Antibody Fv variants against a Mor transcription activator domain-containing protein

The target was a Mor transcription activator domain-containing protein from Eubacteriales: MGYIRAEEILPAEVIELIQNYVDGTNIYIPRKQENRQEWGAKTLYRREIQSRNQLIYRDYLSGRRIKELADAYFLSEKSIQRIIRTEKMSNVGCH

The starting Fv, with VH and VL each numbered sequentially, was: VH: QITLKESGPTLVKPTQTLTLTCTFSGFSLTSGGIVISWIRQPPGKALEWLALINHADQKKNNPSLKSRLTVTKDTSKNQVVLTMTNMDPVDTATYYCARSSLPFEFAYWGQGTLVTVSS VL: DIQMTQSPSSLSTSVGDRVTITCRASQGIINHLAWYQQKPGKAPKLLIYEATNLQSGVASRFSGSGSGTDFTFTISSLQPEDVATYFCQQLDLYPYTFGQGTKLEIK

In silico complex, binder last:
């Protein structure tokens, strides 16, 4: 069977979210059905998550506490910490 | 085209329970970036945000209404439902449902429905 | 709860004039503020989001500025169709709260 590496088609933050549930294994992603999310909707969802994470990071730099961010964005504190780390690395590691 | 429309009774007696339905089209409540809120406006007064719900059944209610509010959804029907208990004449207002997305701005509103609470 | 205080409560001015409306938050809200226009019998229309960004399809004469607690909404040259009530909303902390509104009229 041919496999596509996840990092070739998915952003790093999506891979990290998946790794909270499974890692080091293959998973089946179901085909779209007529009544499910459209392909265009998945692309827009990813852009919305990226925008959300940038807002979370800016709010963090402005002094918001991790608990406050978790409450506002409906995320766990662990997810907020991971988003902050990922955004910080994106701003520093990319020169 | 994104649309939202409020439906339900326009006259309610004091102490009764109000149930309003927001029916929307042009999108589905299937992603975490989209939120449906209920907002009301008493005649001639400021808007008051009431409650919200997202695709994962995560919810916030305005604490000033002391758990009088319940918000639920039916994703298959593209509907969000507001239930508000123990109605009082001061609750007379136009009730709106609205959609927000990141960065949490209400770009899409229903036309609103006036609910009058009187004997 | 975060209180939003608008000033002035009403304003009457002439076509072509510059209009300035202010909004003050009772605590810092970073840039999590929106401006809306509402005409009688209609739902609010979003004009400005994140304090400074013009919503798609909104005329360029509308603008917003500010951060923290002090925010300003400006109409650079008032048009007849701009007669409405304008209000701000904070979207920083729950519950979201709105300003009381500024009724704008033409002399």
């Amino acid at each position: 069977m041919g496999y596509i590496r996840a990092e070739e088609i998915l952003p790093a933050e999506v891979i990290e979210l998946i790794q909270n549930y499974v890692d080091g294994t293959n998973i089946y992603i179901p085909r779209k059905q007529e009544n499910r999310q459209e392909w265009g909707a998945k692309t827009l969802y990813r852009r919305e998550i990226q925008s959300r994470n940038q807002l979370i990071y800016r709010d963090y730099l402005s002094g918001r506490r991790i608990k406050e961010l978790a409450d506002a964005y409906f995320l766990s504190e662990k997810s907020i910490q991971r988003i902050i780390r990922t955004e910080k690395m994106s701003n520093v590691g990319c020169h | 085209q994104i649309t939202l429309k409020e439906s339900g009774p326009t006259l309610v007696k004091p102490t009764q329970t109000l149930t309003l339905t927001c029916t929307f089209s042009g999108f589905s409540l299937t992603s975490g970036g989209i939120v449906i809120s209920w907002i009301r406006q008493p005649p001639g007064k400021a808007l008051e945000w009431l409650a919200l719900i997202n695709h994962a059944d995560q919810k916030k209610n305005n604490p000033s209404l002391k758990s009088r509010l319940t918000v639920t959804k039916d994703t298959s029907k593209n509907q969000v439902v507001l239930t508000m208990t123990n109605m009082d004449p001061v609750d007379t207002a136009t009730y709106y449902c609205a959609r927000s997305s990141l960065p949490f701005e209400f770009a899409y509103w229903g036309q609103g429905t006036l609910v009058t609470v009187s004997s | 709860d975060i209180q939003m205080t608008q000033s002035p409560s009403s304003l009457s001015t002439s076509v072509g004039d510059r209009v300035t409306i202010t909004c003050r938050a009772s605590q810092g809200i970073i840039n999590h503020l929106a401006w809306y226009q509402q005409k009688p019998g209609k739902a609010p229309k979003l004009l400005i989001y994140e304090a400074t960004n013009l919503q798609s399809g909104v005329a360029s004469r509308f603008s917003g500025s500010g951060s923290g607690t002090d925010f300003t909404f400006t109409i650079s040259s008032l048009q007849p169709e701009d007669v409405a009530t304008y209000f701000c909303q904070q979207l920083d902390l729950y519950p979201y709260t709105f300003g009381q509104g500024t009724k704008l009229e033409i002399k």

All structures and binding outcomes here were predicted by computation, and none was measured.

The first candidate changed VH Leu102 to Glu in CDR-H3, and predicted binding was weaker than for the starting baseline. Leucine had rested against target Arg52. Glutamate might seem a natural partner for arginine, but no reliable pose emerged, so lost nonpolar contact is only a possible explanation.

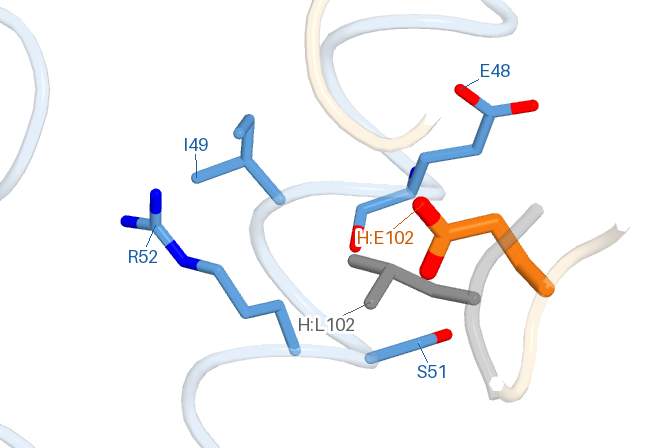
VH Leu102 to Glu, overlaid on the baseline pose near target Glu48, Ile49, Ser51 and Arg52, with the old side chain gray, the new one orange and target residues blue. Dashes in these pictures mark polar contacts in a single prediction; the discussion ignores those that don't recur across predictions.

Mutating VH Leu52 to Tyr in CDR-H2 was predicted to be damaging. Leucine had made hydrophobic contact with target Phe74. A larger, more polar ring may have fitted poorly, though its placement was too uncertain to tell.

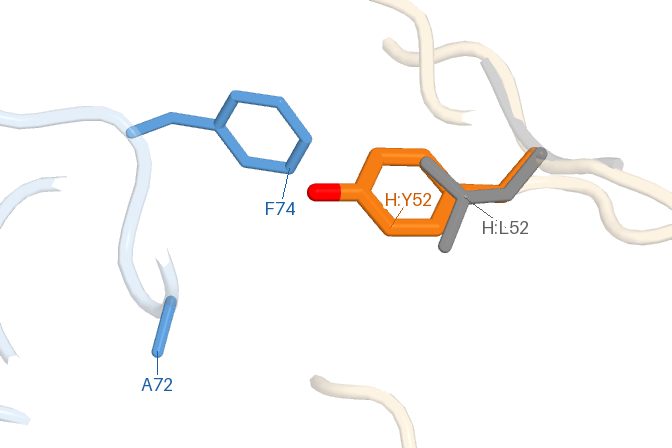
VH Leu52 to Tyr, overlaid on the baseline pose beside target Ala72 and Phe74.

VH Phe104 to Ile in CDR-H3, combined with VL Asp92 to Trp in CDR-L3, was predicted to be tolerated. Isoleucine lost the contact with target Tyr73. Tryptophan traded a salt bridge to target Arg64 for a backbone hydrogen bond and packing against target Arg64 and Glu68, while VL Tyr94 stopped packing against target Ala72. Gains and losses may have cancelled, and neither mutation was kept.

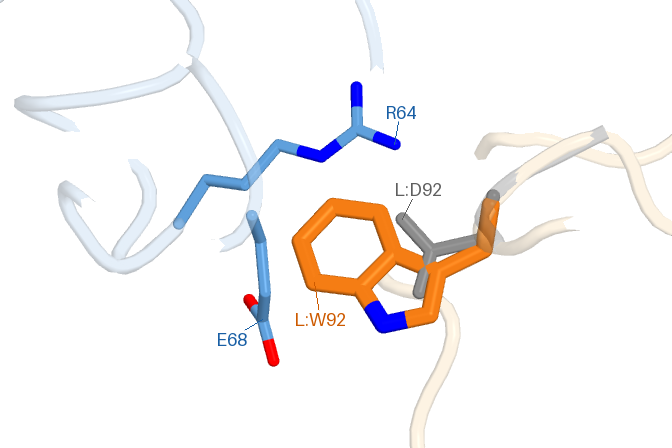
VL Asp92 to Trp near target Arg64 and Glu68, with the old binder overlaid on the new pose.

With VH Leu102 to Phe, predicted binding was about the same, and the baseline stood. Phenylalanine could plausibly offer target Arg52 a nonpolar surface as leucine had, but there was no dependable pose to confirm it.

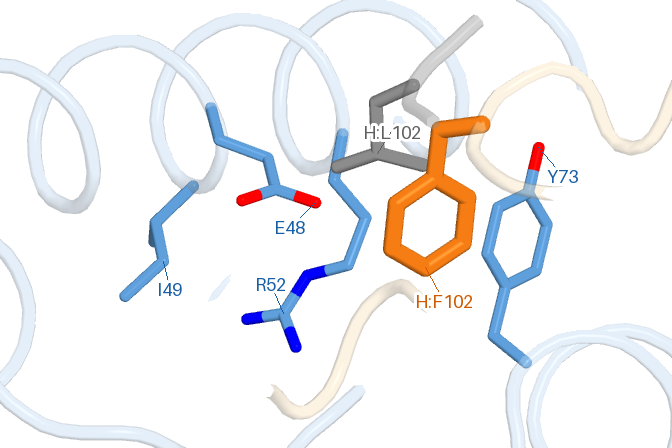
VH Leu102 to Phe with target Glu48, Ile49, Arg52 and Tyr73.

The next candidate paired VH Ser31 to Ile in CDR-H1 with VH Lys60 to Tyr in CDR-H2, and predicted binding was weaker. Serine had only grazed target Glu48, whereas lysine had formed a salt bridge with target Asp71 and lain against target Phe74. Tyrosine cannot supply that charge, but with two mutations and an uncertain pose, the cause remained open.

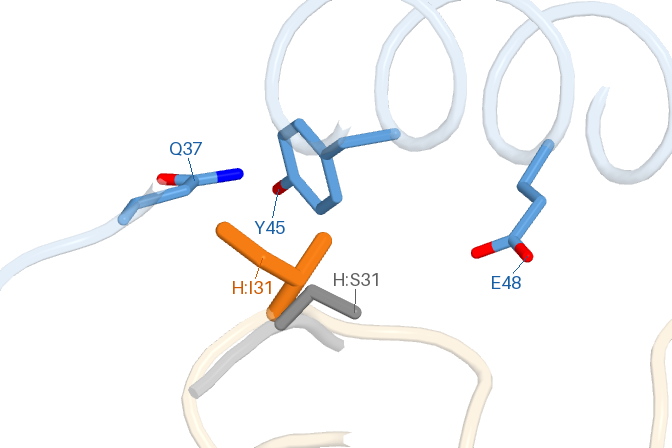
VH Ser31 to Ile, overlaid on the baseline pose near target Gln37, Tyr45 and Glu48.

VH Pro103 to Ser in CDR-H3 together with VL Asp92 to Glu was predicted to be damaging. Proline had made no consistent target contact, and aspartate had paired with target Arg64. The new complex could not be modelled reliably. A looser loop or an overlong acidic side chain could each have contributed.

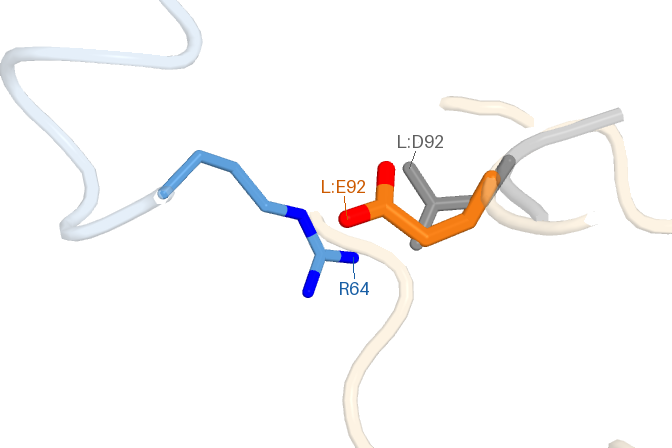
VL Asp92 to Glu, overlaid on the baseline pose beside target Arg64.

Changing VL Asn31 to Trp in CDR-L1 left predicted binding essentially unchanged. The indole lay against target Arg58, which asparagine had hardly reached, and VH Ser31 gained a hydrogen bond to target Glu48. These added contacts brought no evident benefit, and the mutation was set aside.

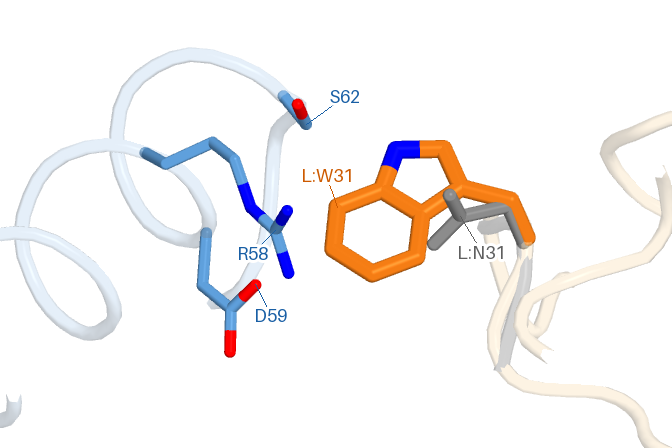
VL Asn31 to Trp near target Arg58, Asp59 and Ser62, with the old binder overlaid on the new pose.

For VH Ser31 to Thr, predicted binding was weaker. Threonine retains the hydroxyl and adds only a methyl branch. Serine's marginal contact with target Glu48 did not explain the loss, and the candidate gave no trustworthy pose.

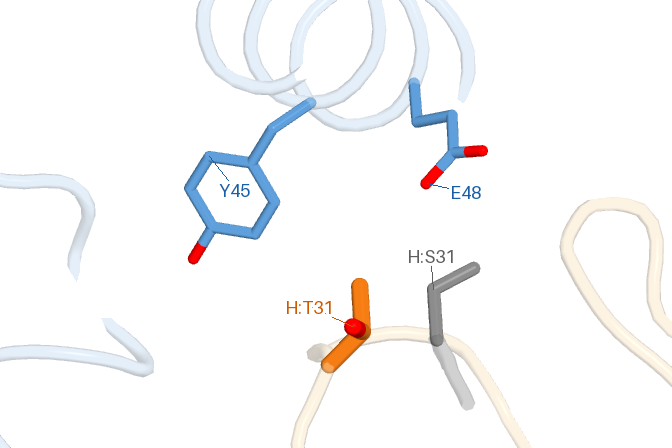
VH Ser31 to Thr with target Tyr45 and Glu48.

VL Gly28 to Asn in CDR-L1 was predicted to be tolerated. A glancing contact with target Arg64 became a backbone hydrogen bond, an interaction that need not involve the new side chain. The starting design remained the baseline.

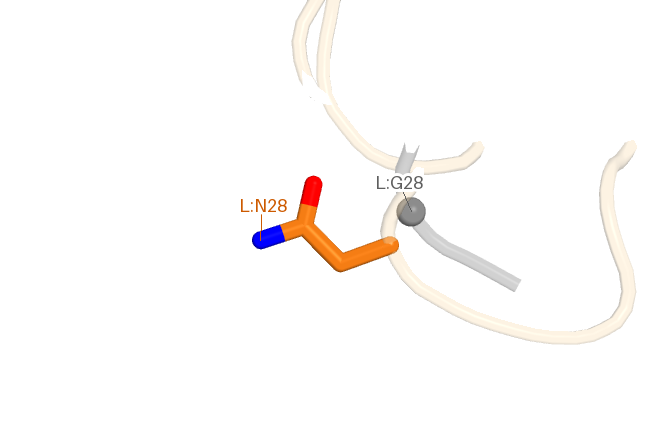
VL Gly28 to Asn, with no target residue near enough to be drawn.

Mutating VH Gly32 to Leu in CDR-H1 made predicted binding stronger. Glycine had made no lasting contact, while leucine settled against Glu48 and Ile49 on a target helix. It probably helped by covering the isoleucine and the nonpolar stem of the glutamate. This candidate became the baseline.

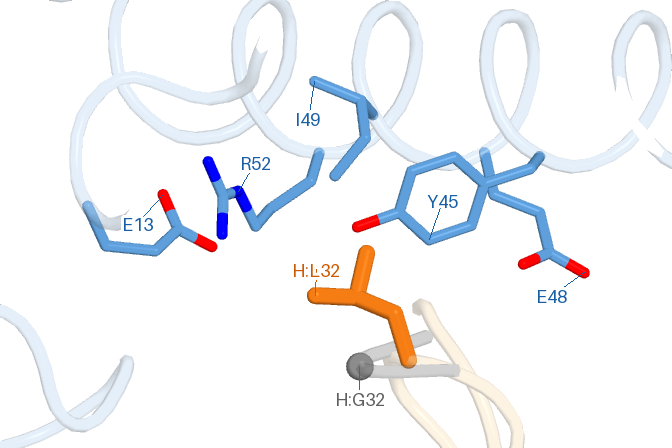
VH Gly32 to Leu with target Glu13, Tyr45, Glu48, Ile49 and Arg52.

On that background, VL Leu93 to Ile in CDR-L3 gave similar predicted binding. Leucine had leaned on target Glu68, whereas isoleucine only brushed target Arg64. VL Ile30 picked up packing against that arginine, perhaps compensating. The mutation was not carried forward.

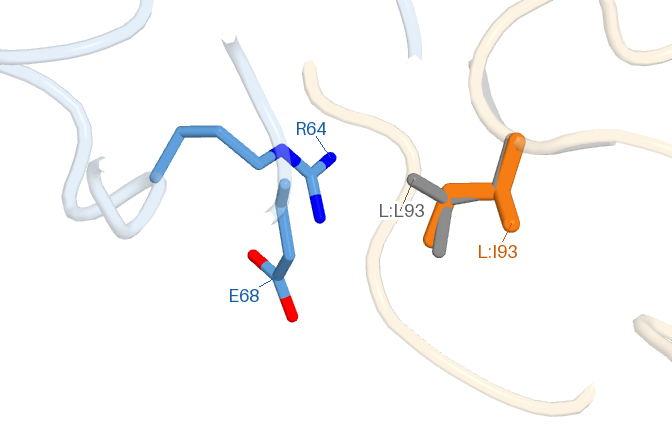
VL Leu93 to Ile with target Arg64 and Glu68.

Combining VH Gln58 to Tyr in CDR-H2 with VL Tyr94 to Val in CDR-L3 was predicted to be damaging. The new tyrosine still touched target Phe74 but lacked glutamine's hydrogen bond to its backbone. Valine gave up both packing and a backbone hydrogen bond at target Ala72, and scarcely reached target Phe74. VH Lys60 also lost contact with that phenylalanine. New packing by VH Leu32, VH Val35 and VL Ile30 did not make up the difference. The lost hydrogen bonds were a likely cause, although neither mutation was tested alone.

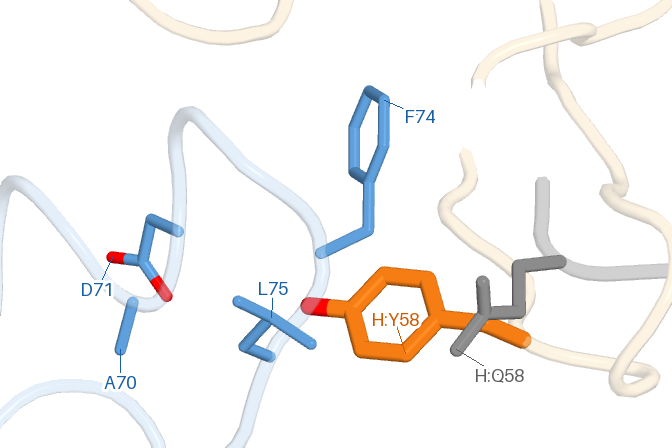
VH Gln58 to Tyr with target Ala70, Asp71, Phe74 and Leu75.

VL Asp92 to His was predicted to be advantageous and joined the baseline. In place of the salt bridge, histidine packed against target Arg64, made a backbone hydrogen bond with it and hydrogen-bonded to target Glu68. VL Ile30 and VL His32 shifted their packing from target Asp59 to Arg64, and VH Leu32 gained a backbone hydrogen bond to target Glu48. A compact polar ring may suit a spot flanked by opposite charges better than an acid does. Tryptophan had packed similarly without the bond to target Glu68, but its accompanying mutation clouded the comparison.

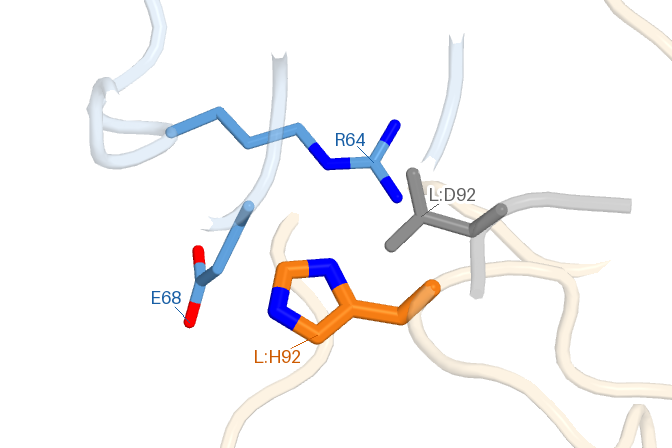
VL Asp92 to His with target Arg64 and Glu68.

With VH Ser31 to Asn and VH Leu102 to Tyr together, predicted binding hardly moved. Asparagine lost the hydrogen bond that serine made to target Glu48 in this baseline, while tyrosine preserved leucine's contacts with target Arg52, Leu55 and Tyr73. VH Phe104 gained contact with target Ala72, and VH Leu32 lost contact with target Arg52. It looked like an even exchange, and neither mutation was retained.

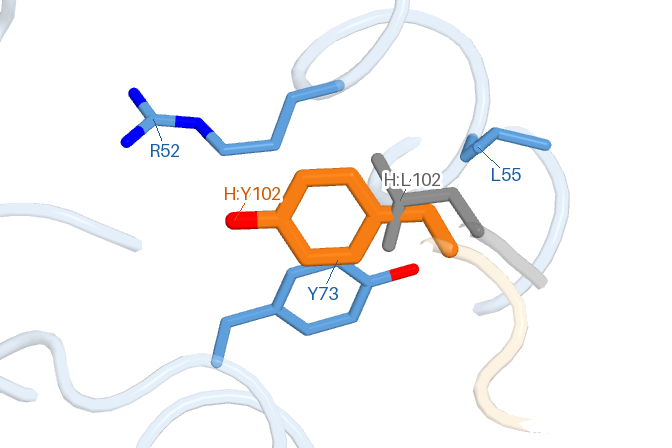
VH Leu102 to Tyr with target Arg52, Leu55 and Tyr73.

Switching VL Glu50 to Arg in CDR-L2 gave weaker predicted binding. Glutamate had formed a salt bridge with target Arg58, and its replacement found no stable partner. Turning an attractive pair into like charges probably accounted for the loss.

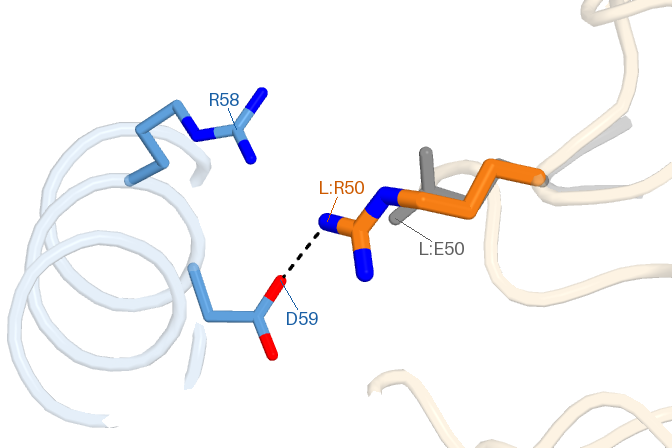
VL Glu50 to Arg with target Arg58 and Asp59.

VH Val35 to Arg in CDR-H1 came with VL His32 to Lys in CDR-L1, and predicted binding was stronger, so both were kept. Where valine had made no regular contact, arginine reached target Phe74 and hydrogen-bonded to the backbone of target Ala72. Lysine replaced a hydrogen bond to target Asp59 with a salt bridge and still lay against target Arg64, which gained hydrogen bonds with VL Leu91 and VL His92. The gains apparently outweighed the like charges now close together, VL Lys32 near target Arg64 and VL Glu50 near target Asp59. Neither mutation could be credited alone.

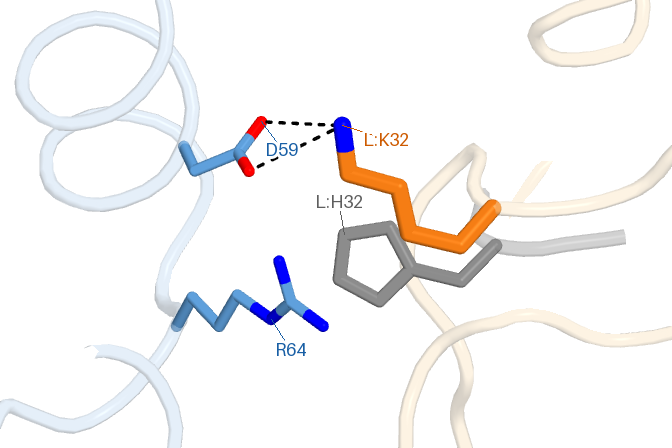
VL His32 to Lys with target Asp59 and Arg64.

That candidate was the best overall, carrying VH Gly32 to Leu, VH Val35 to Arg, VL His32 to Lys and VL Asp92 to His. Its predicted binding was far stronger than that of the start, and its interface was modelled with moderate confidence.

Its sequence was: VH: QITLKESGPTLVKPTQTLTLTCTFSGFSLTSLGIRISWIRQPPGKALEWLALINHADQKKNNPSLKSRLTVTKDTSKNQVVLTMTNMDPVDTATYYCARSSLPFEFAYWGQGTLVTVSS VL: DIQMTQSPSSLSTSVGDRVTITCRASQGIINKLAWYQQKPGKAPKLLIYEATNLQSGVASRFSGSGSGTDFTFTISSLQPEDVATYFCQQLHLYPYTFGQGTKLEIK

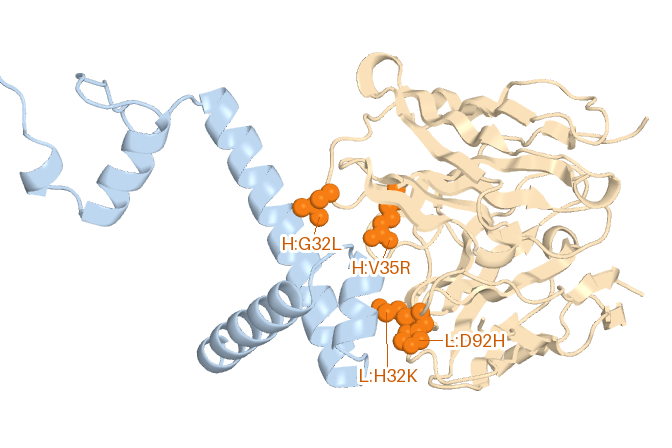
The whole final complex, with the target pale blue, the binder pale orange and side chains that differ from the start as orange spheres.

The predictions favored nonpolar cover for the target's helical surface from Tyr45 to Leu55, supplied by leucines at VH 32 and VH 102. Aromatic rings were tolerated at VH 102. Around target Asp71 to Phe74, they favored packing from VH Leu52 and VH Phe104, a positive charge at VH 60, and side chains able to hydrogen-bond to the target backbone, namely VH Arg35, VH Gln58 and VL Tyr94. Near target Asp59, Arg64 and Glu68, the preferred arrangement had histidine at VL 92 and lysine at VL 32, the latter assessed only alongside VH Arg35.

The predictions argued against glutamate at VH 102, tyrosine at VH 52, threonine at VH 31 and arginine at VL 50, and against giving up the hydrogen bonds from VH Gln58 and VL Tyr94 together. Extra bulk at VL 28 or VL 31 added contacts without strengthening predicted binding.